The starting design was an 81-residue minibinder directed at a SAVED domain-containing protein from Actinomadura.

Target sequence: MSRAALAVDLQGREETFTGPVRAACRAAGIGSLLHIRRAADGRLPENTATFTAAVDQICRAWLDARLPEPARTGHHALFLSGPTAIALALGARLANVQPDRWTIYNYDGASSTYEPFPRSRQL

Starting design: MKKFTKELKKFRIIIEGNKVFVVKKGEFISIHFELPLKAFENGKGDVIEEIYEEISEFFPGITLEDIKEIFEVVKEYVKSQ

Folding the sequences together gives this model.
């Protein structure tokens, strides 16, 4: 079943981010990937107005997407490399608008891979 | 090996290795859409429409004429190799 992912790299990691993200997408059967990077080189200015605007732009890009049917109704994956404040704000927005639809992927530095949270283990 | 970059009216095209990137810049973030370079070798109309459908998924407002412009950029790159 095809799923959709949102992958956000605000730290300029390029292939160090994109490679592991695409590997995780292949493993999970994710065929639609919205890939977002920062618009200019260098860090985003660290202030509330800029972070709010960046989150708004990311959310608008995602929510305006015209996903194909299996992806539109399935679970989504979130990959993020960026400031914690943006990760929290973005996660809260997406969970509020699309509750119970998101799996967050965590980067494992030891293996250089993204892993879903939870890792499909019984509780 | 080397990065080929072309600025178009609505977006930037980057060709690097065997990949074609279609980039739409916003104020703080940009959207990157990646296709294999091989996808552009068959210039039939139905291939153009298939690429259009894939890109328009995340680039609302893109047109078939925009896709034809991308094909011309790819042709320019291939000819320069």
């Amino acid at each position: 079943m095809s799923r959709a992912a949102l992958a956000v790299d605000l730290q300029g990691r390029e292939e160090t981010f994109t490679g592991p993200v695409r590997a995780a997408c292949r493993a999970a059967g994710i065929g639609s990937l919205l890939h977002i990077r920062r618009a200019a080189d260098g860090r985003l200015p660290e202030n509330t107005a800029t972070f709010t605007a960046a989150v708004d732009q990311i959310c608008r890009a995602w929510l305006d997407a015209r996903l194909p049917e299996p992806a539109r109704t399935g679970h989504h994956a979130l990959f993020l490399s960026g400031p914690t404040a943006i990760a929290l704000a973005l996660g809260a927005r997406l969970a509020n608008v699309q509750p119970d639809r998101w799996t967050i992927y965590n980067y494992d530095g030891a293996s250089s891979t993204y892993e879903p949270f939870p890792r499909s283990r019984q509780l | 090996m080397k990065k080929f970059t072309k600025e178009l009216k609505k977006f930037r095209i980057i060709i690097e290795g065997n990949k074609v990137f279609v980039v739409k810049k916003g104020e703080f973030i940009s959207i990157h859409f990646e296709l294999p370079l091989k996808a552009f070798e068959n210039g039939k109309g139905d291939v153009i429409e298939e690429i259009y459908e894939e890109i328009s998924e995340f680039f609302p407002g893109i047109t078939l004429e925009d896709i034809k412009e991308i094909f011309e950029v790819v042709k320019e790159y291939v000819k320069s190799q």

All structures and outcomes described here were computed, and no affinity was measured.

The binder's fourth strand paired with a target strand, with backbone hydrogen bonds from binder Ser30 and His32 to target Arg37 and His35. Binder Phe28, in the preceding loop, and Ile29 and Ile31, in the strand, lay against an adjacent target helix. Binder Glu34 formed a salt bridge with target Arg22, while Glu57 and Phe58, on the binder's helix, met the region around target Ser32 and Leu67. Each candidate was made from the baseline, the best design up to that point, and compared with it. All mutations refer to the binder.

## Candidate 1: E34W

E34W amounted to a predicted downgrade to binding. Binder Glu34, on the fourth strand, had rested against target Arg22 and paired with its charge. The variant could not be placed reliably on the target. Tryptophan can stack on arginine but cannot form a salt bridge, which may explain the loss.

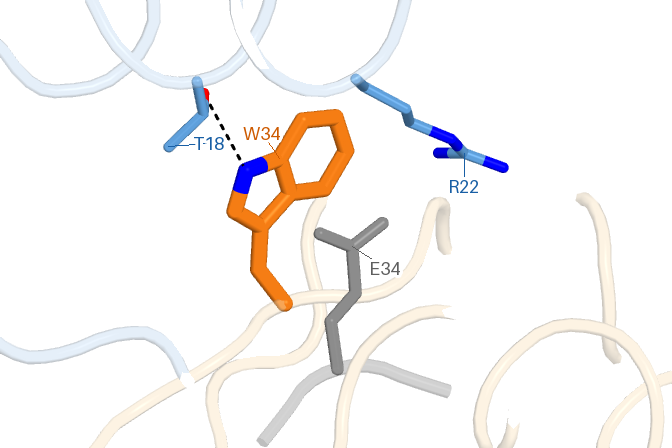
E34W near target Thr18 and Arg22, with the old side chain gray, the new one orange and target residues blue. Dashes in these pictures mark polar contacts in a single prediction; the description keeps to bonds found in a majority of the models.

## Candidate 2: F28S+F58L

In the F28S+F58L variant, predicted recognition of the target was much poorer. Binder Phe28 had covered target Leu44, Thr50, Ala53, Ala54 and Gln57, and Phe58 had contacted target Ser32, Leu33, Leu34, Ala65 and Leu67. No dependable binding mode emerged. Both mutations removed an aromatic ring from a largely nonpolar patch, and their effects could not be separated.

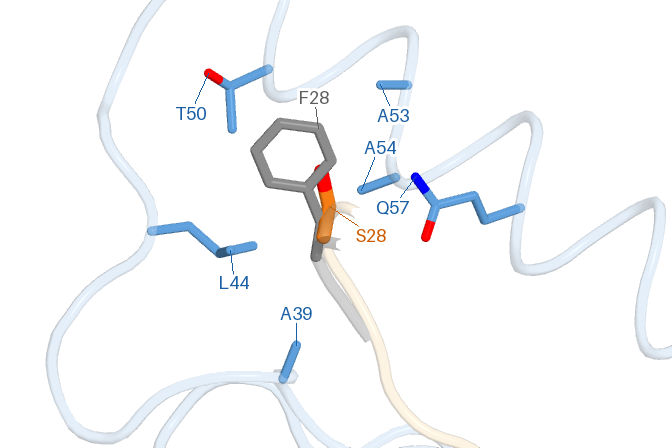
F28S with target Leu44, Thr50, Ala54 and Gln57.

## Candidate 3: F58H

Against the baseline, F58H lost on predicted affinity. The position of the bound variant was uncertain. Histidine kept a flat ring on the binder's helix, but a smaller, polar one, probably ill suited to the target leucines that had surrounded phenylalanine.

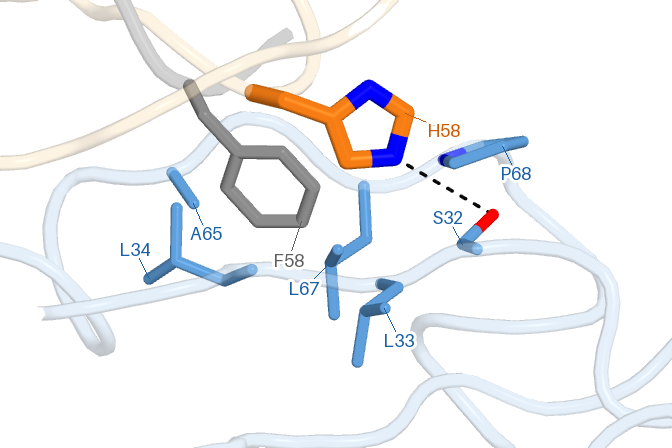
F58H among target Leu33, Leu34, Ala65 and Leu67.

## Candidate 4: S30R

With S30R, modelled recognition was far poorer than in the baseline. Binder Ser30 had paired through its backbone with target Arg37, and no convincing complex was obtained after the change. A long cationic side chain beside target Arg37 and Arg38 may have brought repulsion or crowding to the strand pairing.

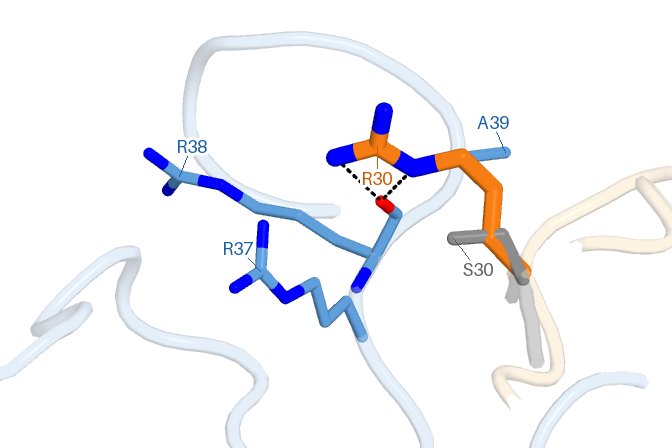
S30R beside target Arg37, Arg38 and Ala39.

## Candidate 5: E34M

E34M was predicted to make the binder less potent at binding the target, and its docking was unresolved. Methionine is flexible and near glutamate in size, but offered target Arg22 no opposite charge. Taken with E34W, this suggested that the charge mattered more than nonpolar contact.

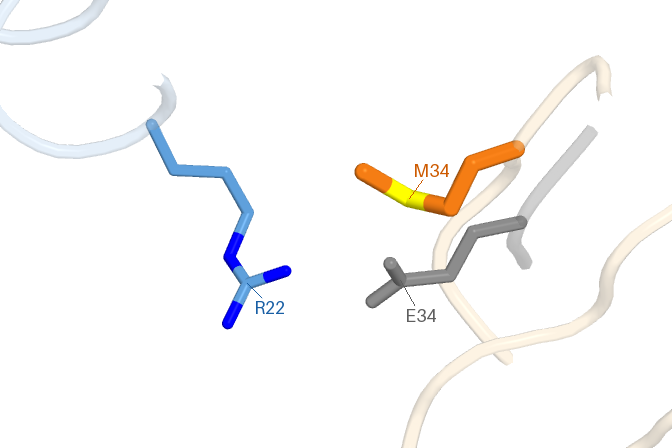
E34M next to target Arg22.

## Candidate 6: I31V

I31V was a step down in computed binding. Binder Ile31 had packed from the fourth strand against target Leu34 and Ala61, whereas valine only grazed these and target His35 and Ile36. Binder Pro60 gained a contact with target Asp64, but this apparently did not make up for the looser fit of a side chain one carbon shorter.

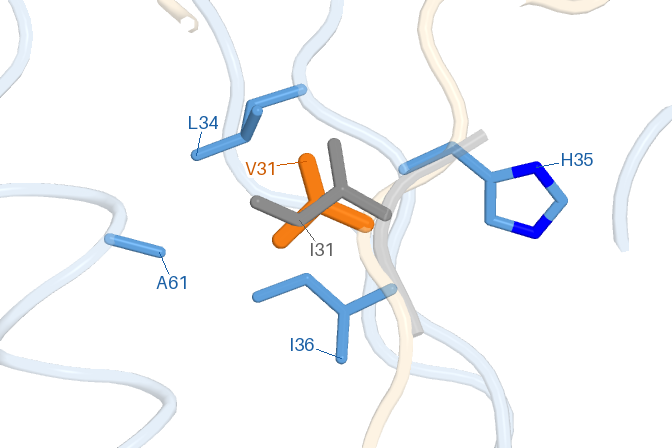
I31V with target Leu34, His35, Ile36 and Ala61.

## Candidate 7: E34S+F58G

Predicted recognition was much weaker in the E34S+F58G variant, which had no well-defined placement. Serine lacked the charge that had engaged target Arg22, and glycine left nothing to fill the leucine-lined patch. Glycine may also have destabilized the binder's helix. The share of each mutation was unknown.

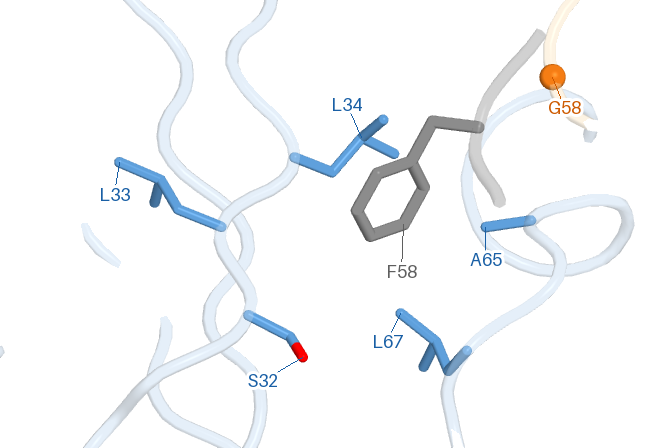
F58G facing target Leu33, Leu34, Ala65 and Leu67.

## Candidate 8: K25H+E27D

K25H+E27D fell behind the baseline on predicted affinity. In the binder's loop, Lys25 had touched target Ala39 and hydrogen-bonded to its backbone, while Glu27 had only brushed target Ala39 and Gln57. The variant's contacts could not be established. Histidine may have lacked lysine's reach, but the shorter acid could also have contributed.

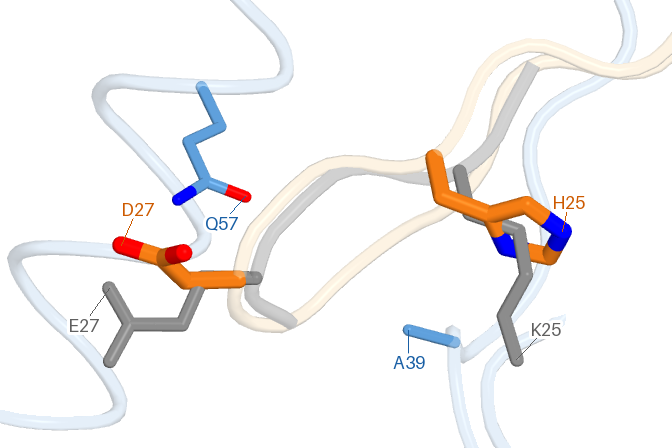
K25H and E27D near target Ala39 and Gln57.

## Candidate 9: I29W

With I29W, computed recognition was far below that of the baseline. Binder Ile29 had nestled against target Ile36, Gln57 and Ile58, with a backbone hydrogen bond to Gln57. No reliable complex was found, plausibly because the indole was too large for this space between the target's strand and helix.

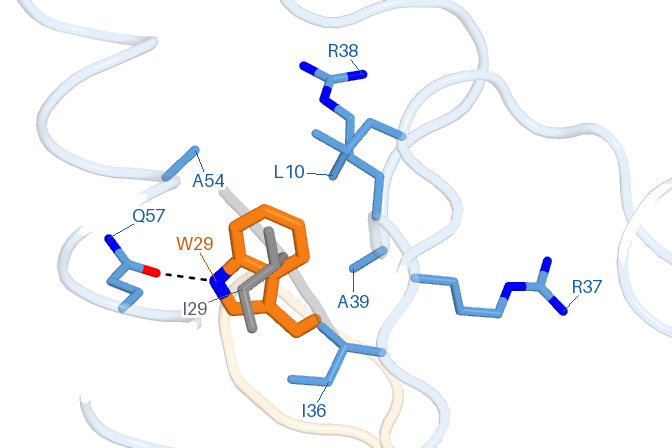
I29W with target Leu10, Ile36, Ala54 and Gln57.

## Candidate 10: I29H

I29H was expected to leave the binder much less potent at binding, again without a settled orientation. Histidine is smaller than tryptophan, so bulk was probably not the only constraint. A flat, polar ring seemed a poor match for target Ile36 and Ile58.

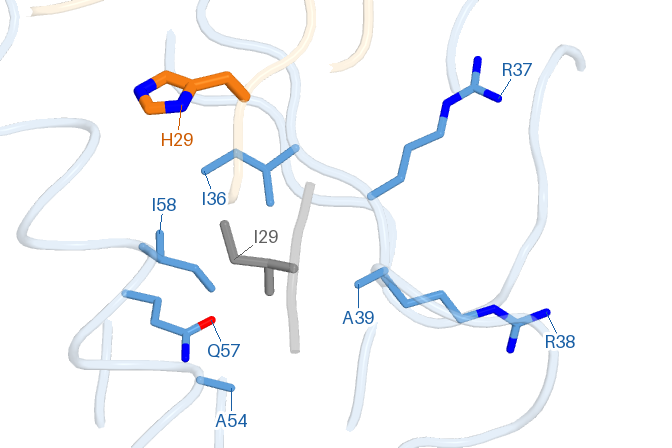
I29H laid onto the earlier design's pose, with target Ile36, Gln57 and Ile58.

## Candidate 11: H32L+F58M

H32L+F58M counted as a downgrade to predicted binding. Like histidine, binder Leu32 paired with the backbone of target His35 and lay against His35 and Arg37. Binder Met58 kept target Leu33, Leu34 and Leu67 but lost Ser32 and Ala65. This pointed to incomplete filling by methionine, although a cost from H32L could not be excluded.

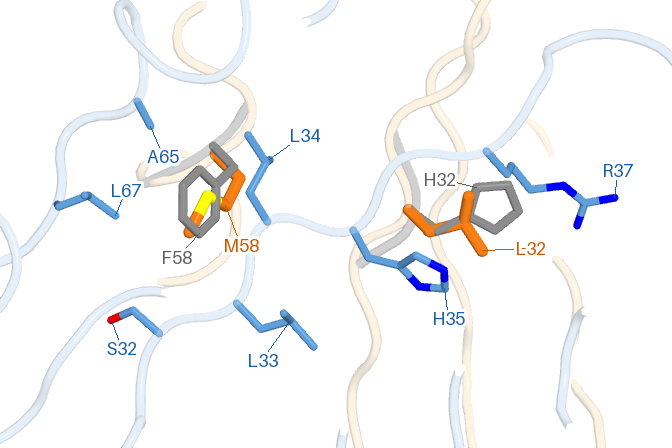
H32L and F58M with target Leu33, Leu34, His35, Arg37 and Leu67.

## Candidate 12: E27G

In the E27G variant, predicted recognition was better, and it became the baseline. Like glutamate, binder Gly27 made only glancing contact with target Ala39 and Gln57. Elsewhere, binder Phe58 gained a contact with target Trp62. Removing the acid may have let the binder settle differently, but the local contacts did not explain the gain.

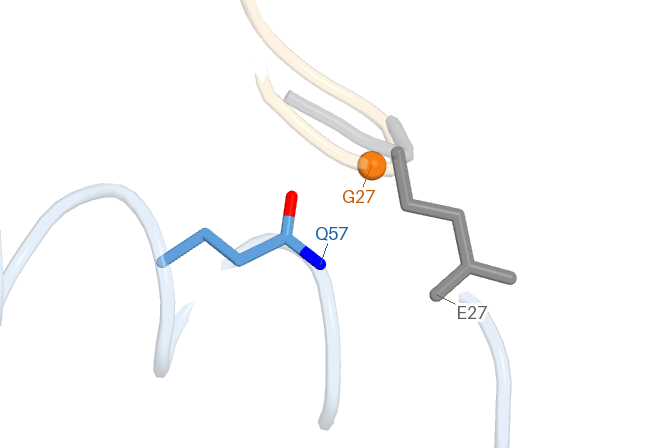
E27G near target Gln57.

## Candidate 13: K19Y+I29V

Against the new baseline, K19Y+I29V lost on modelled affinity. Binder Lys19, on the third strand, had lightly touched target Glu15, whereas tyrosine leaned on target Arg22. Binder Val29 retained isoleucine's contacts, but binder His32 no longer packed against target His35. The lost positive charge or the smaller side chain at position 29 could have been responsible.

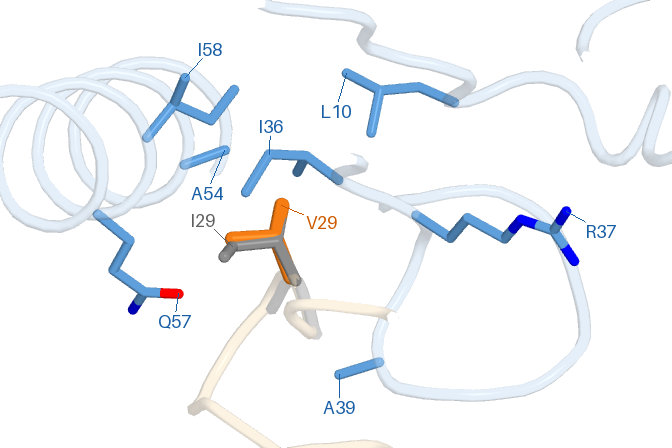
I29V with target Ile36, Ala54, Gln57 and Ile58.

## Candidate 14: F28V+E54K

With F28V+E54K, predicted recognition improved over the baseline, and both mutations were carried forward. Binder Val28 gave up target Leu44, Thr50 and Ala53, but kept its packing on Ala54 and Gln57 and its backbone bonds to Ala39 and Gln57. Binder Ile29 now also reached target Ala54. Binder position 54, on the helix, had no persistent target contact as either residue. The ring thus seemed dispensable, though the gain could not be assigned to either mutation.

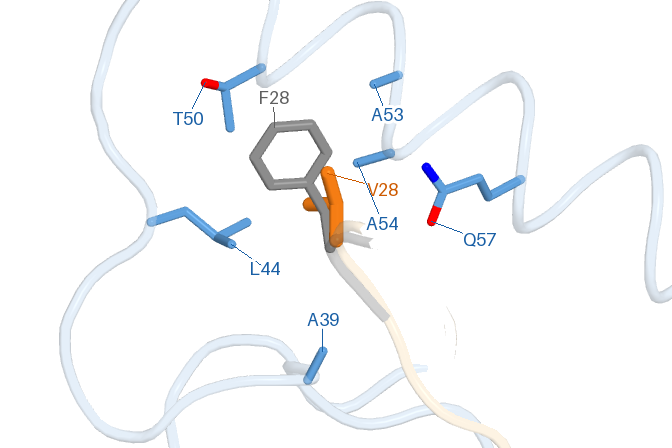
F28V with target Leu44, Thr50, Ala53, Ala54 and Gln57.

## Candidate 15: V28S+E57L

V28S+E57L was predicted to render the binder far less potent at binding, and no trustworthy arrangement emerged. Serine removed binder Val28's nonpolar surface against the target helix. Binder Glu57 had hydrogen-bonded to target Ser32, paired through its backbone with Arg66 and touched Pro68, and leucine could supply no side-chain hydrogen bond. Either change might have caused the decline.

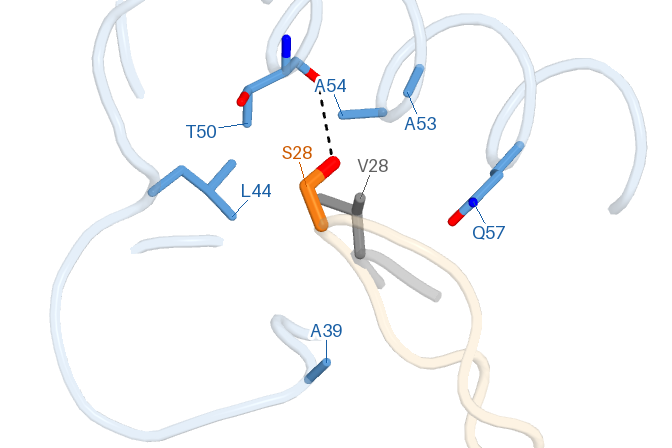
V28S with target Ala39, Ala54 and Gln57.

## Candidate 16: F58H

On this baseline, F58H was a large downgrade to predicted binding, with the complex again poorly defined. Binder Phe58's contacts now included target Trp62 as well as the leucines. The result reinforced the inference that this patch preferred a large, nonpolar ring.

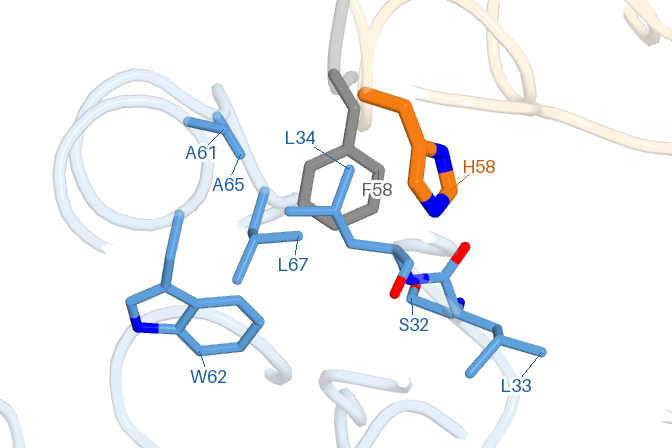
F58H among target Leu33, Leu34, Trp62 and Leu67.

## Candidate 17: I29Q

In the I29Q variant, computed recognition was much poorer, and its placement remained doubtful. Binder Ile29 had been seated against target Ile36, Ala54, Gln57 and Ile58. Glutamine is flexible and has no ring, so burying a polar amide there was the likelier problem.

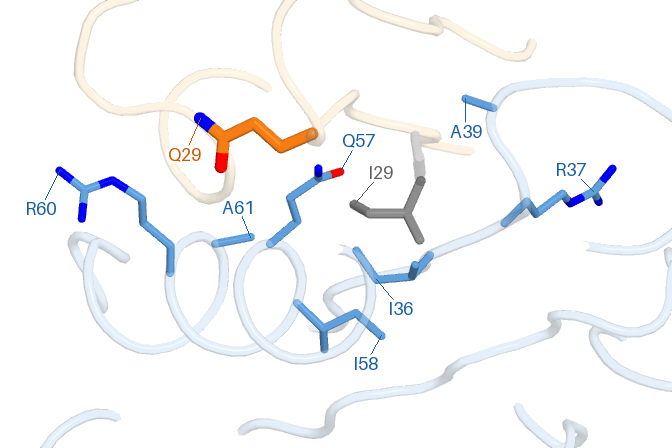
I29Q laid onto the earlier design's pose, with target Ile36, Gln57 and Ile58.

## Candidate 18: G27L+S30N

Against the baseline, G27L+S30N won on predicted affinity, and both mutations were kept. Binder Leu27, like glycine, only skimmed target Ala39 and Gln57. Binder Asn30 preserved the backbone pairing with target Arg37 and added packing against Ala39, while binder Glu57 gained contact with target Leu67. A compact, neutral amide may have fitted where arginine had not, but neither mutation was tested alone.

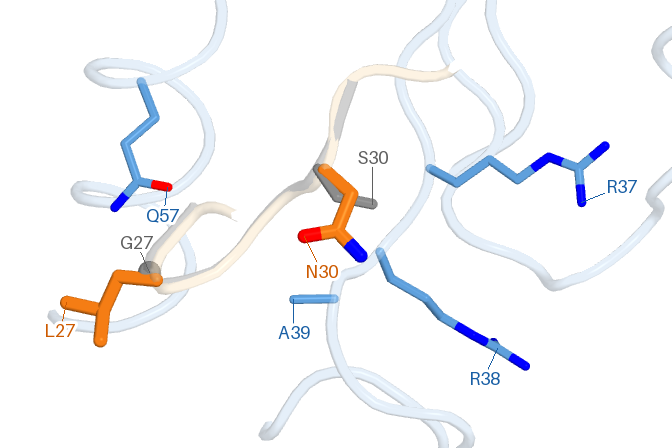
G27L and S30N with target Arg37, Arg38, Ala39 and Gln57.

## The final design and the target's preferences

Candidate 18 was the best design overall, differing from the start by E27L+F28V+S30N+E54K.

Final design: MKKFTKELKKFRIIIEGNKVFVVKKGLVINIHFELPLKAFENGKGDVIEEIYEKISEFFPGITLEDIKEIFEVVKEYVKSQ

It was predicted to bind far better than the starting design, with a confidently modelled interface. Binder Lys19 formed a salt bridge with target Glu15, and binder Glu34 kept its bridge to target Arg22 despite lying near the like charge of Glu15.

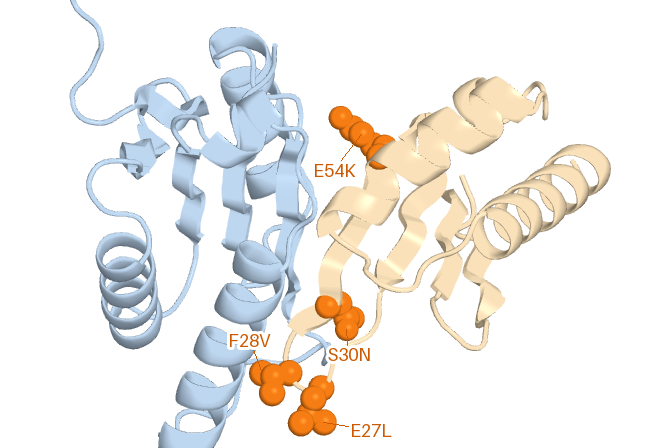
The final complex, with the target pale blue, the binder pale orange and side chains that differ from the start as orange spheres.

The predictions favored a binder whose backbone at positions 28 to 32 hydrogen-bonded to target Ala39, Arg37, His35 and Gln57, supported by closely fitted nonpolar side chains. Isoleucine was preferred at binder positions 29 and 31, and phenylalanine at 58, against the target's leucines and Trp62. Valine sufficed at 28, and a small, neutral residue suited 30. The favored designs also retained binder Glu34 opposite target Arg22, Lys19 near target Glu15 and Glu57 by target Ser32, though the last two were changed only in combination. Binder position 27 appeared to do better without an acid.

The predictions disfavored rings or polar groups at binder position 29, arginine at 30, shortening at 31, loss of the charge at 34 and histidine at 58. Serine at 28 and smaller nonaromatic residues at 58 also accompanied weaker predicted binding, but only alongside other mutations.